Mutating a nanobody against a Microviridae nonstructural protein

The target was a nonstructural protein from Microviridae, possibly one domain of it: MITPMFCVYDITANLFGAPFLATNAPVAIRQFQQELTNEQVSGPMQTHPQDFKLFEVAVFNNEHGRILPHDQPLFLYQGSAKN

The starting nanobody, numbered sequentially along its chain, was: QVQLVESGGGLVQAGGSLRLSCAASGNITRDYTMGWYRQTPGSQRELVATIEMLASGGAGNTNYVDSVKGRFTISGDNAKNTVYLQMSSLKPEDTAVYYCNLELKNRFIDSKTNYWGQGTQVTVSS

Predicted complex (target, then binder):
């Protein structure tokens, strides 16, 4: 099975976080949005959501144990400040 | 927001026992680490014990500072978001303010959020 791999980019730190898998890009975007609005924590993603972007960086083949990076990270979603 | 409430401290004679508890408020839907730290006046806060609290239920790995191994036991009740420290064979050098800690790691970025209790005094008399 081919499963997309994602990273969150921290604009202020100029770093990508650890990669994670999700079923597809819409699911990854939903999970990212849920974290930005998570009321249980007060970390940088909640206080400065505009500093974070979501990218798809690779695909993972679980039949062969292979990671196939994209030529460039594919931009998916920009965090935004709360209304 | 997560809030922590400690209880169970007090005065005890050397060789005695105490049980500390710390309850976390809030609906925590992911894995987190809880633990106990202690501090005497003029010193840095020292780790005592930690336990992983698994979202799936049950407890994960525990960790102890060497000076309490075999005397203290940390345990958790995930249903109540509560951690316990059973302290046995207490020594005067265990006298300190004990602080509950809850640490949440961000799943997406390298970031941790720590919550602290107000502290509970443990005094061990000789």
């Amino acid at each position: 099975m081919i499963t997309p791999m994602f990273c969150v980019y921290d604009i202020t730190a100029n770093l990508f976080g650890a990669p994670f898998l999700a079923t597809n890009a819409p699911v990854a975007i939903r999970q990212f949005q849920q974290e930005l609005t998570n009321e249980q924590v007060s970390g940088p993603m909640q206080t400065h959501p505009q500093d974070f972007k979501l990218f798809e960086v690779a695909v993972f083949n679980n039949e062969h144990g292979r990671i196939l990076p994209h030529d460039q990270p594919l931009f998916l979603y920009q965090g935004s400040a709360k209304n | 927001q997560v809030q922590l409430v400690e209880s169970g401290g007090g005065l005890v004679q050397a060789g005695g026992s105490l049980r500390l508890s710390c309850a976390a408020s809030g609906n925590i839907t992911r894995d987190y680490t809880m633990g106990w730290y202690r501090q005497t006046p003029g010193s840095q806060r020292e780790l005592v014990a930690t336990i992983e609290m698994l979202a799936s239920g049950g407890a994960g790995n525990t960790n102890y500072v060497d000076s309490v191994k075999g005397r203290f036991t940390i345990s958790g009740d995930n249903a109540k978001n509560t951690v316990y420290l059973q302290m046995s064979s207490l020594k005067p050098e265990d006298t300190a303010v004990y602080y509950c800690n809850l640490e949440l790691k961000n799943r997406f970025i390298d970031s941790k959020t720590n919550y602290w209790g107000q502290g509970t005094q443990v005094t061990v008399s000789s």

All structures and binding effects here were computed, and would need to be confirmed by experiment.

The first step combined S111Y and Y115F in the binder's CDR3, and the model expected binding to rise. Serine 111 had rested against target P44, and the larger tyrosine covered G43 as well. Losing the hydroxyl at 115 cost a hydrogen bond to the backbone of target Q40, but the ring settled against target V41. Binder F108 also reached target F32, and binder T113 reached target V41. The added packing plausibly outweighed the lost bond, though neither mutation could be credited alone. Both entered the baseline.

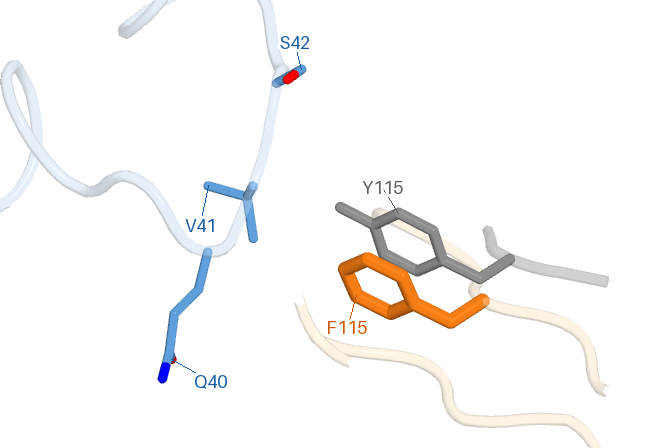
Y115F beside target Q40, V41 and S42, with the old side chain gray, the new one orange and target residues blue. Here and below, any dashes link polar atoms that lie close in one sampled model; the text counts only contacts that most of the models share.

With N27S in CDR1 and N106P, F108L and Y111R in CDR3, the binder's hold was predicted to loosen sharply. The variant could not be placed reliably, leaving only the old contacts to reason from. Binder F108 had sat among target V8, F20, Q31, F32, E35 and M45, a largely hydrophobic pocket that leucine would fill less fully. Proline would remove the amide at 106, which had hydrogen-bonded to target E35, and constrain the loop. The baseline stood.

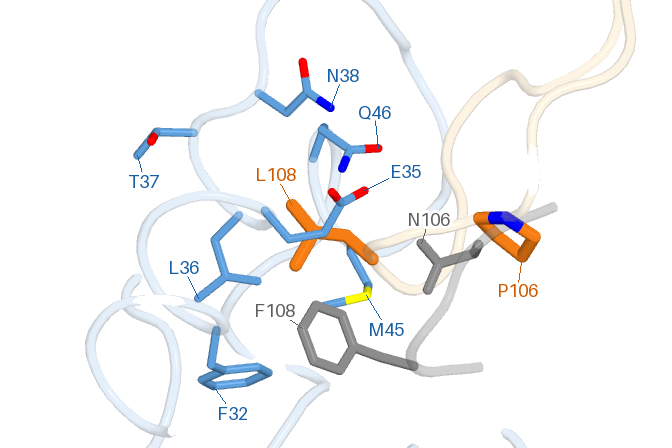
F108L and N106P laid onto the baseline pose, near target F32, E35 and M45.

The next step paired Y111M with F115Y, and predicted affinity was greatly diminished, with no dependable binding geometry. Position 115 simply regained its starting tyrosine, so suspicion fell more on 111. There, a flexible methionine may have been a poor substitute for a flat ring lying on target G43 and P44. Neither mutation was kept.

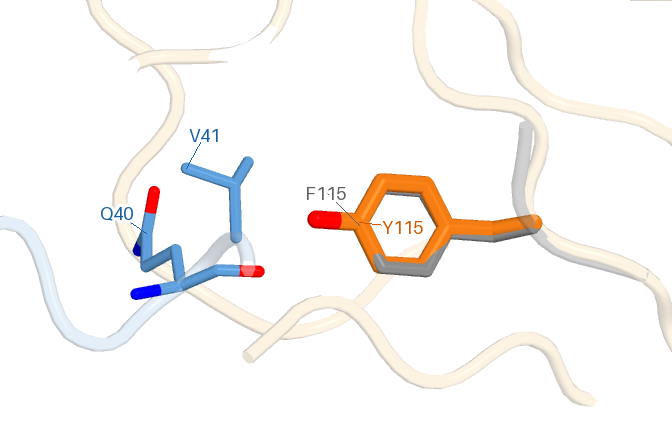
F115Y superimposed on the baseline pose, with target Q40 and V41.

Against the same baseline, I109M with Y111V lowered computed affinity steeply. Binder I109 had occupied a hydrophobic patch formed by target V8, M45 and F52. Methionine would preserve that chemistry with a different shape, while valine at 111 would offer much less surface than tyrosine. Either could have loosened the fit, but the modelled complex was too uncertain to tell, and the pair was dropped.

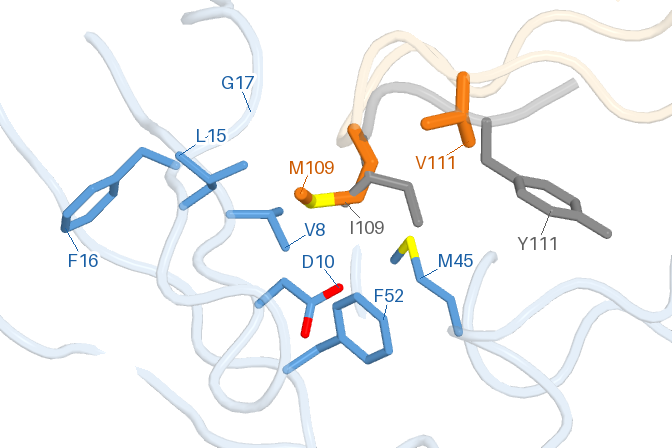
I109M and Y111V with target V8, M45 and F52.

For the F108M and T113A variant, predicted affinity fell. Methionine touched the same six target residues as the phenylalanine had, alanine still met target V41, and binder I109 even added target P44. The contacts therefore did not explain the loss. A rigid ring may fill the pocket around 108 better than a flexible chain, although trimming threonine 113 could also have mattered. The baseline kept F108 and T113.

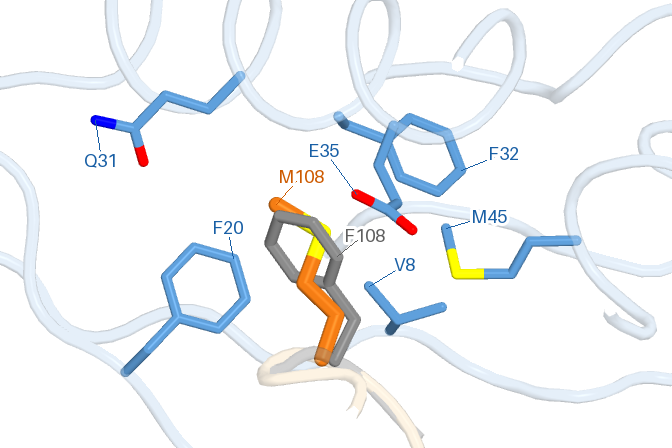
F108M among target V8, F20, Q31, F32, E35 and M45.

In the variant carrying E52L in CDR2 and K105S, I109F and F115Y in CDR3, modelled binding was stronger than in the baseline. Phenylalanine 109 retained target V8, M45 and F52 and extended to D10 and G17, suggesting that this patch had room for more than isoleucine. Tyrosine 115 recovered its hydrogen bond to the backbone of target Q40. Serine 105 only grazed target V41, and binder position 52 made no lasting contact before or after.

Nearby, binder V2 came against target Q40, and binder L104 against target Q40 and V41. In exchange, binder R107 lost its hydrogen bond to target Q31, and binder Y111 lost touch with target G43. The larger ring at 109 was an attractive explanation for the gain, but it was not tested alone. All four mutations were carried forward.

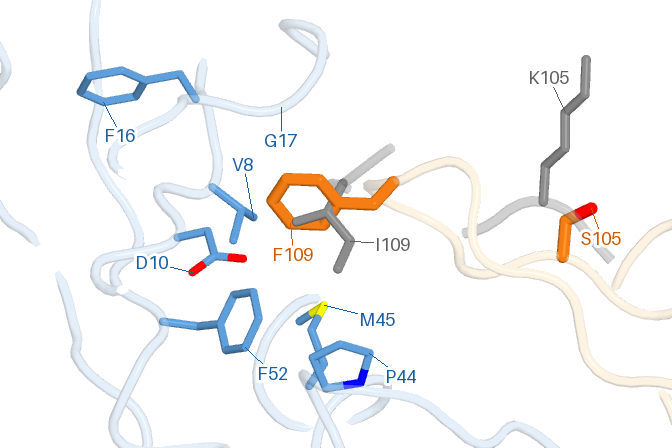
I109F and K105S with target V8, D10, G17, M45 and F52.

For N106W with Y115F, the model expected binding to fall a long way, and it found no convincing pose. The mutations removed the groups that had hydrogen-bonded to target E35 and to the backbone of target Q40. Since phenylalanine at 115 had been accommodated in the first step, the bulky tryptophan at 106 seemed the likelier problem, perhaps crowding the loop against the target helix bearing E35. Both were set aside.

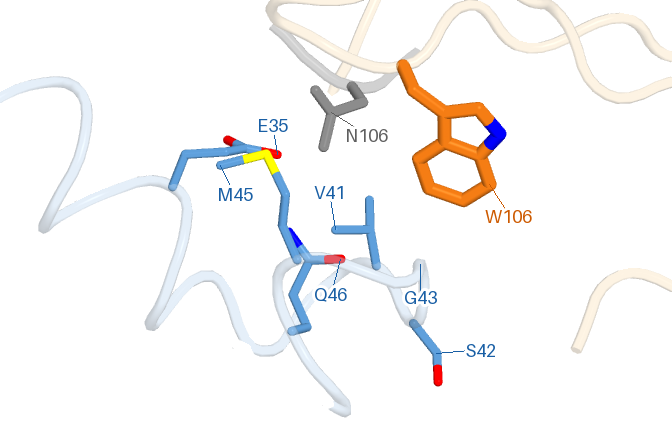
N106W near target E35, V41, M45 and Q46.

When I28L, R30L, R107Y and Y111G were introduced together, the predicted hold on the target loosened drastically, and no trustworthy interface emerged. Leucine at 30 could not replace the arginine's salt bridge to target E35, and glycine at 111 left no side chain to cover target P44. Those looked like the costlier changes, since binder I28 had only brushed target Q40 and binder R107 had hydrogen-bonded to target E35 through backbone. The baseline was unchanged.

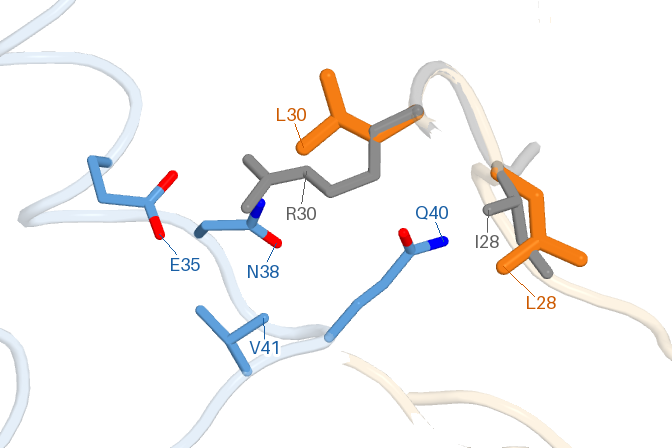
R30L and I28L overlaid on the baseline pose, beside target E35, N38 and Q40.

Next came N106T with R107L, and predicted affinity improved over the baseline. Threonine gave up the asparagine's hydrogen bond to target E35 and lay against target V41 and M45, nonpolar neighbours suited to its methyl group. Leucine 107 preserved both the backbone hydrogen bond and the packing with target E35, so a positive charge appeared unnecessary there. Binder F109 gained target F16 and binder Y111 gained target M45. Binder T113 lost one hydrogen bond to target S42, though it had one to that residue's backbone. The loop seemed to have traded polar contacts for a closer hydrophobic fit, and both mutations joined the baseline.

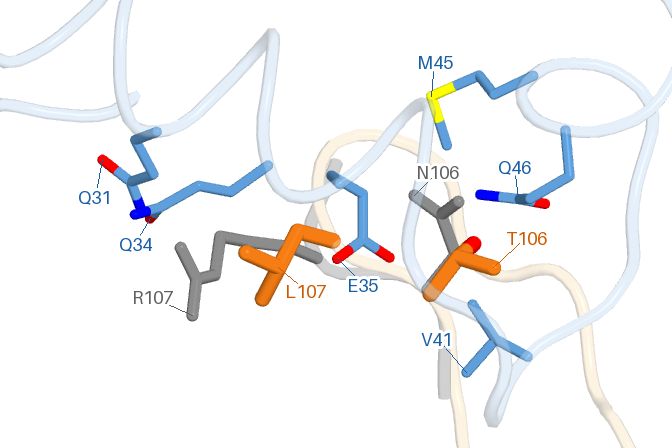
N106T and R107L with target Q31, E35, V41 and M45.

Relative to this new baseline, I28L with L107Q lowered computed affinity. Residue 28 stayed at the fringe of target Q40, and glutamine 107 met target E35 much as leucine had. The differences lay elsewhere: binder T106 and Y111 both lost contact with target M45, while Y111 gained a hydrogen bond to target D10. That bond apparently did not repay the packing lost around the methionine, and the pair was discarded.

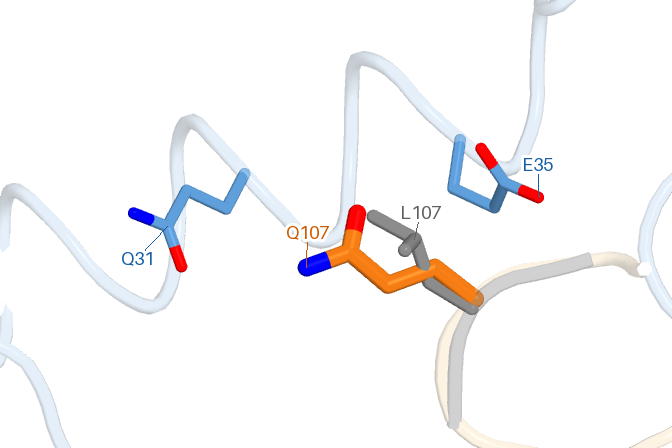
L107Q beside target Q31 and E35.

For the R30I and Y115T variant, expected affinity fell heavily, and the binder's placement became uncertain. Isoleucine removed the charge that had paired with target E35, while threonine was probably too short to reach the backbone of target Q40 as tyrosine had. Two polar anchors may thus have gone at once, and their shares could not be separated. Neither mutation went forward.

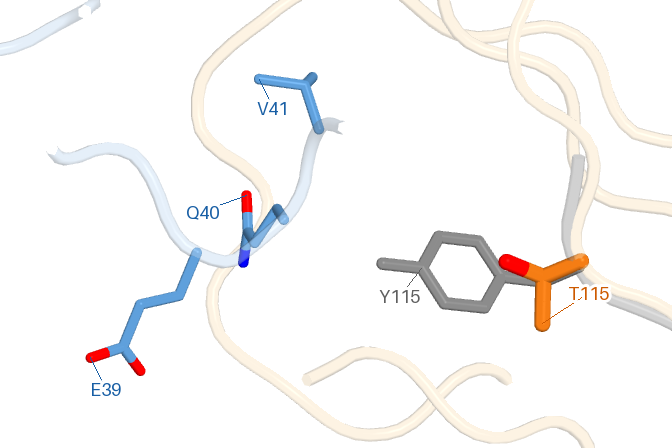
Y115T laid onto the baseline pose, with target E39, Q40 and V41.

In the G26M and S105V variant, modelled binding was weaker than in the baseline. Methionine 26 made fuller contact with target Q40 than glycine had, while valine 105 lost the serine's marginal touch on target V41. These small shifts hardly accounted for the result. The cost may have lain in loop conformation, because glycine and serine allow backbone shapes that their replacements disfavor. The baseline retained G26 and S105.

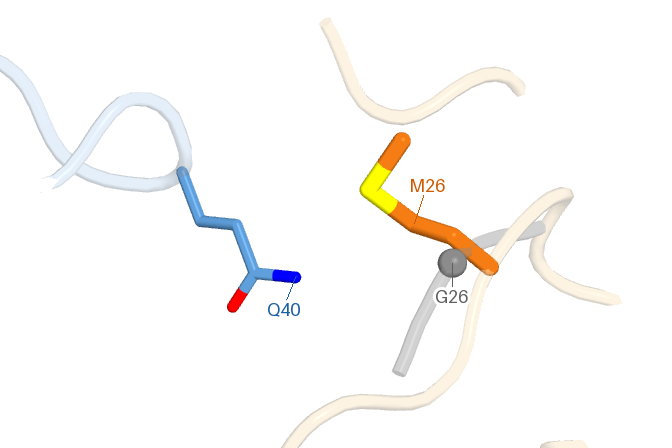
G26M next to target Q40.

For S105D, T106I, L107I and T113L together, the model expected binding to drop severely and offered no reliable complex. Leucine 113 lacked the hydroxyl with which threonine could bond to the backbone of target S42. Isoleucine 106 added bulk against target V41 and M45, isoleucine 107 moved a branch next to the backbone that bonded target E35, and aspartate 105 introduced a negative charge. Any of these might have unseated CDR3, and none was retained.

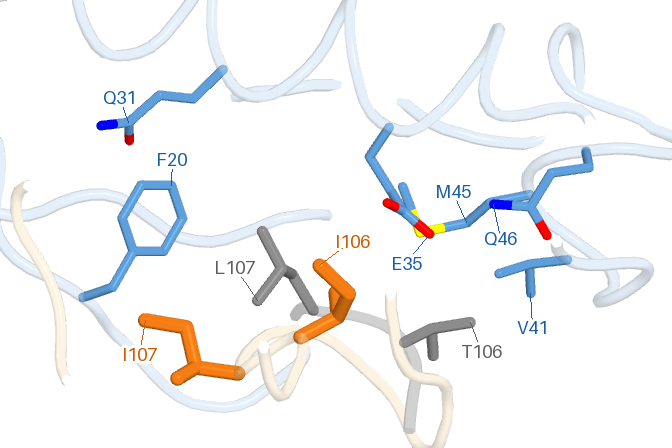
T106I and L107I near target Q31, E35, V41 and M45.

With N27T, L104I, Y111F and Y115T present, the binder's hold was predicted to loosen. Threonine 27 kept the backbone hydrogen bond to target Q40, and phenylalanine 111 kept target P44 and M45 while adding F52. However, isoleucine 104 held only target V41, letting go of Q40, and threonine 115 made no persistent contact. A poorer grip on target Q40 was the simplest reading, and the baseline stayed as it was.

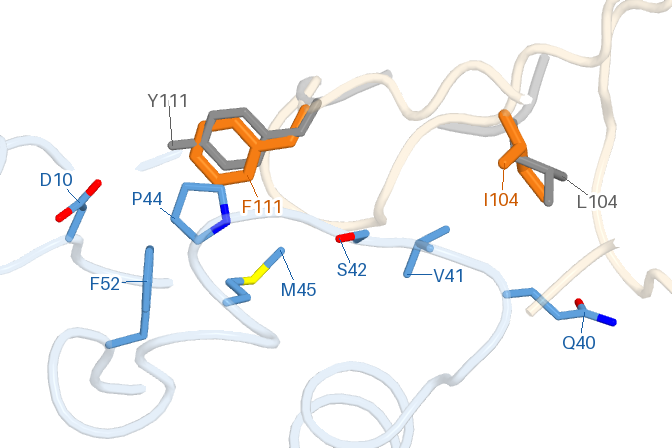
Y111F and L104I with target Q40, V41, P44, M45 and F52.

Another step restored four starting residues through T106N, L107R, F109I and Y111S, and predicted affinity was much diminished. Hydrogen bonds returned from binder N106 to target E35, binder R107 to target Q31 and binder Q1 to target S42. Yet isoleucine 109 lost target D10, F16 and G17 while gaining P44, and neither 106 nor 111 reached target M45. Binder V2 and L104 also left target Q40, and binder F108 left target F32. This suggested that broad packing mattered more here than the recovered hydrogen bonds. The reversions were not kept.

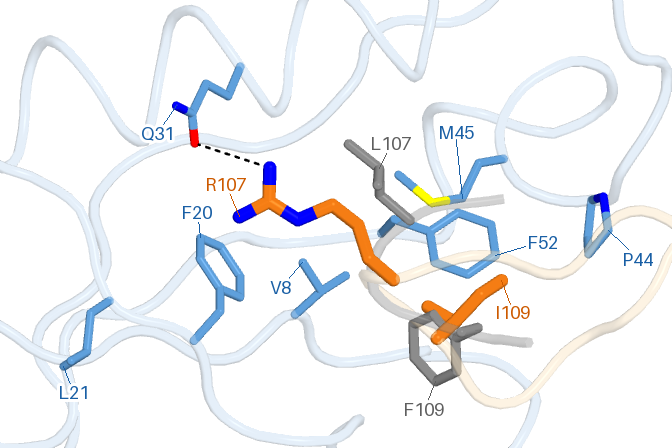
F109I and L107R with target V8, Q31, P44, M45 and F52.

Compared with the baseline, I28T with Y115M lowered computed affinity substantially. Residue 28 still only skimmed target Q40. Methionine 115 could not reproduce the tyrosine's hydrogen bond and scarcely reached that same glutamine, and binder T106 lost target M45. The contacts pointed more toward 115, although a polar residue at 28 might also have disturbed CDR1. Both mutations were rejected.

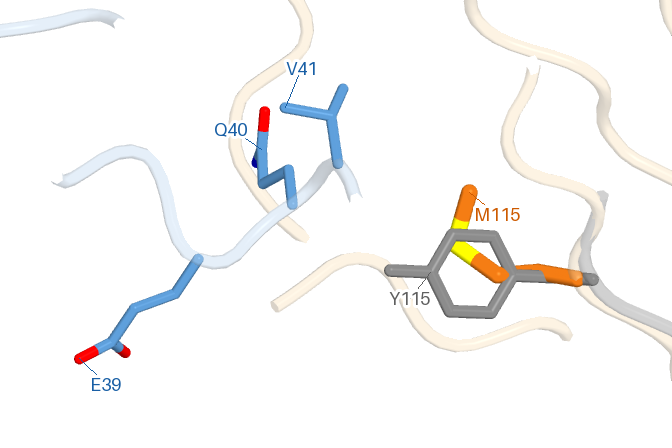
Y115M beside target E39, Q40 and V41.

The best design overall came from the ninth step and differed from the start by E52L, K105S, N106T, R107L, I109F and S111Y. It was predicted to bind far better than the starting nanobody, with moderate confidence in its interface.

Its sequence was: QVQLVESGGGLVQAGGSLRLSCAASGNITRDYTMGWYRQTPGSQRELVATILMLASGGAGNTNYVDSVKGRFTISGDNAKNTVYLQMSSLKPEDTAVYYCNLELSTLFFDYKTNYWGQGTQVTVSS

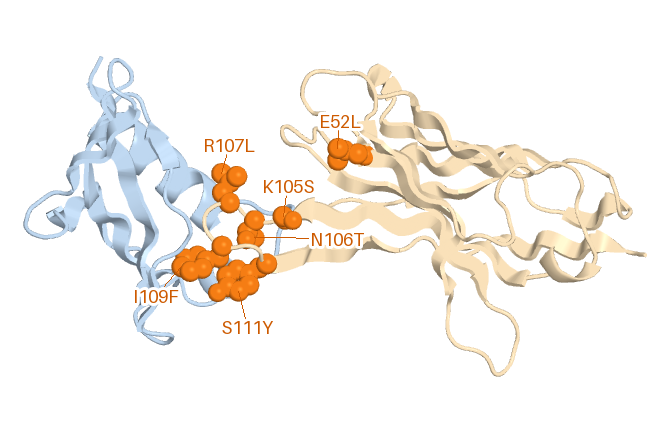
The whole final complex, with the target pale blue, the binder pale orange and side chains that differ from the start as orange spheres.

The predictions favored a binder whose CDR3 laid aromatic rings across the target's hydrophobic surface. That meant phenylalanine at 108 in the pocket around target V8, F20 and F32, phenylalanine at 109 against target F16, M45 and F52, and tyrosine at 111 over target P44 and M45. Beside them, a compact threonine at 106 suited target V41 and M45, and leucine at 107 lay against target E35. The favored polar anchors were binder R30, paired with target E35, and binder N27, T113 and Y115, hydrogen-bonded to the target loop from Q40 to S42, with binder V2 and L104 packing alongside.

The predictions disfavored variants that lost the ring at 108, 111 or 115, removed the charge at 30, or put proline or a bulkier side chain at 106. Because every step changed several residues, these preferences remained inferences. Together they argued for keeping target M45 well covered and target Q40 held, and against giving up that packing for extra hydrogen bonds.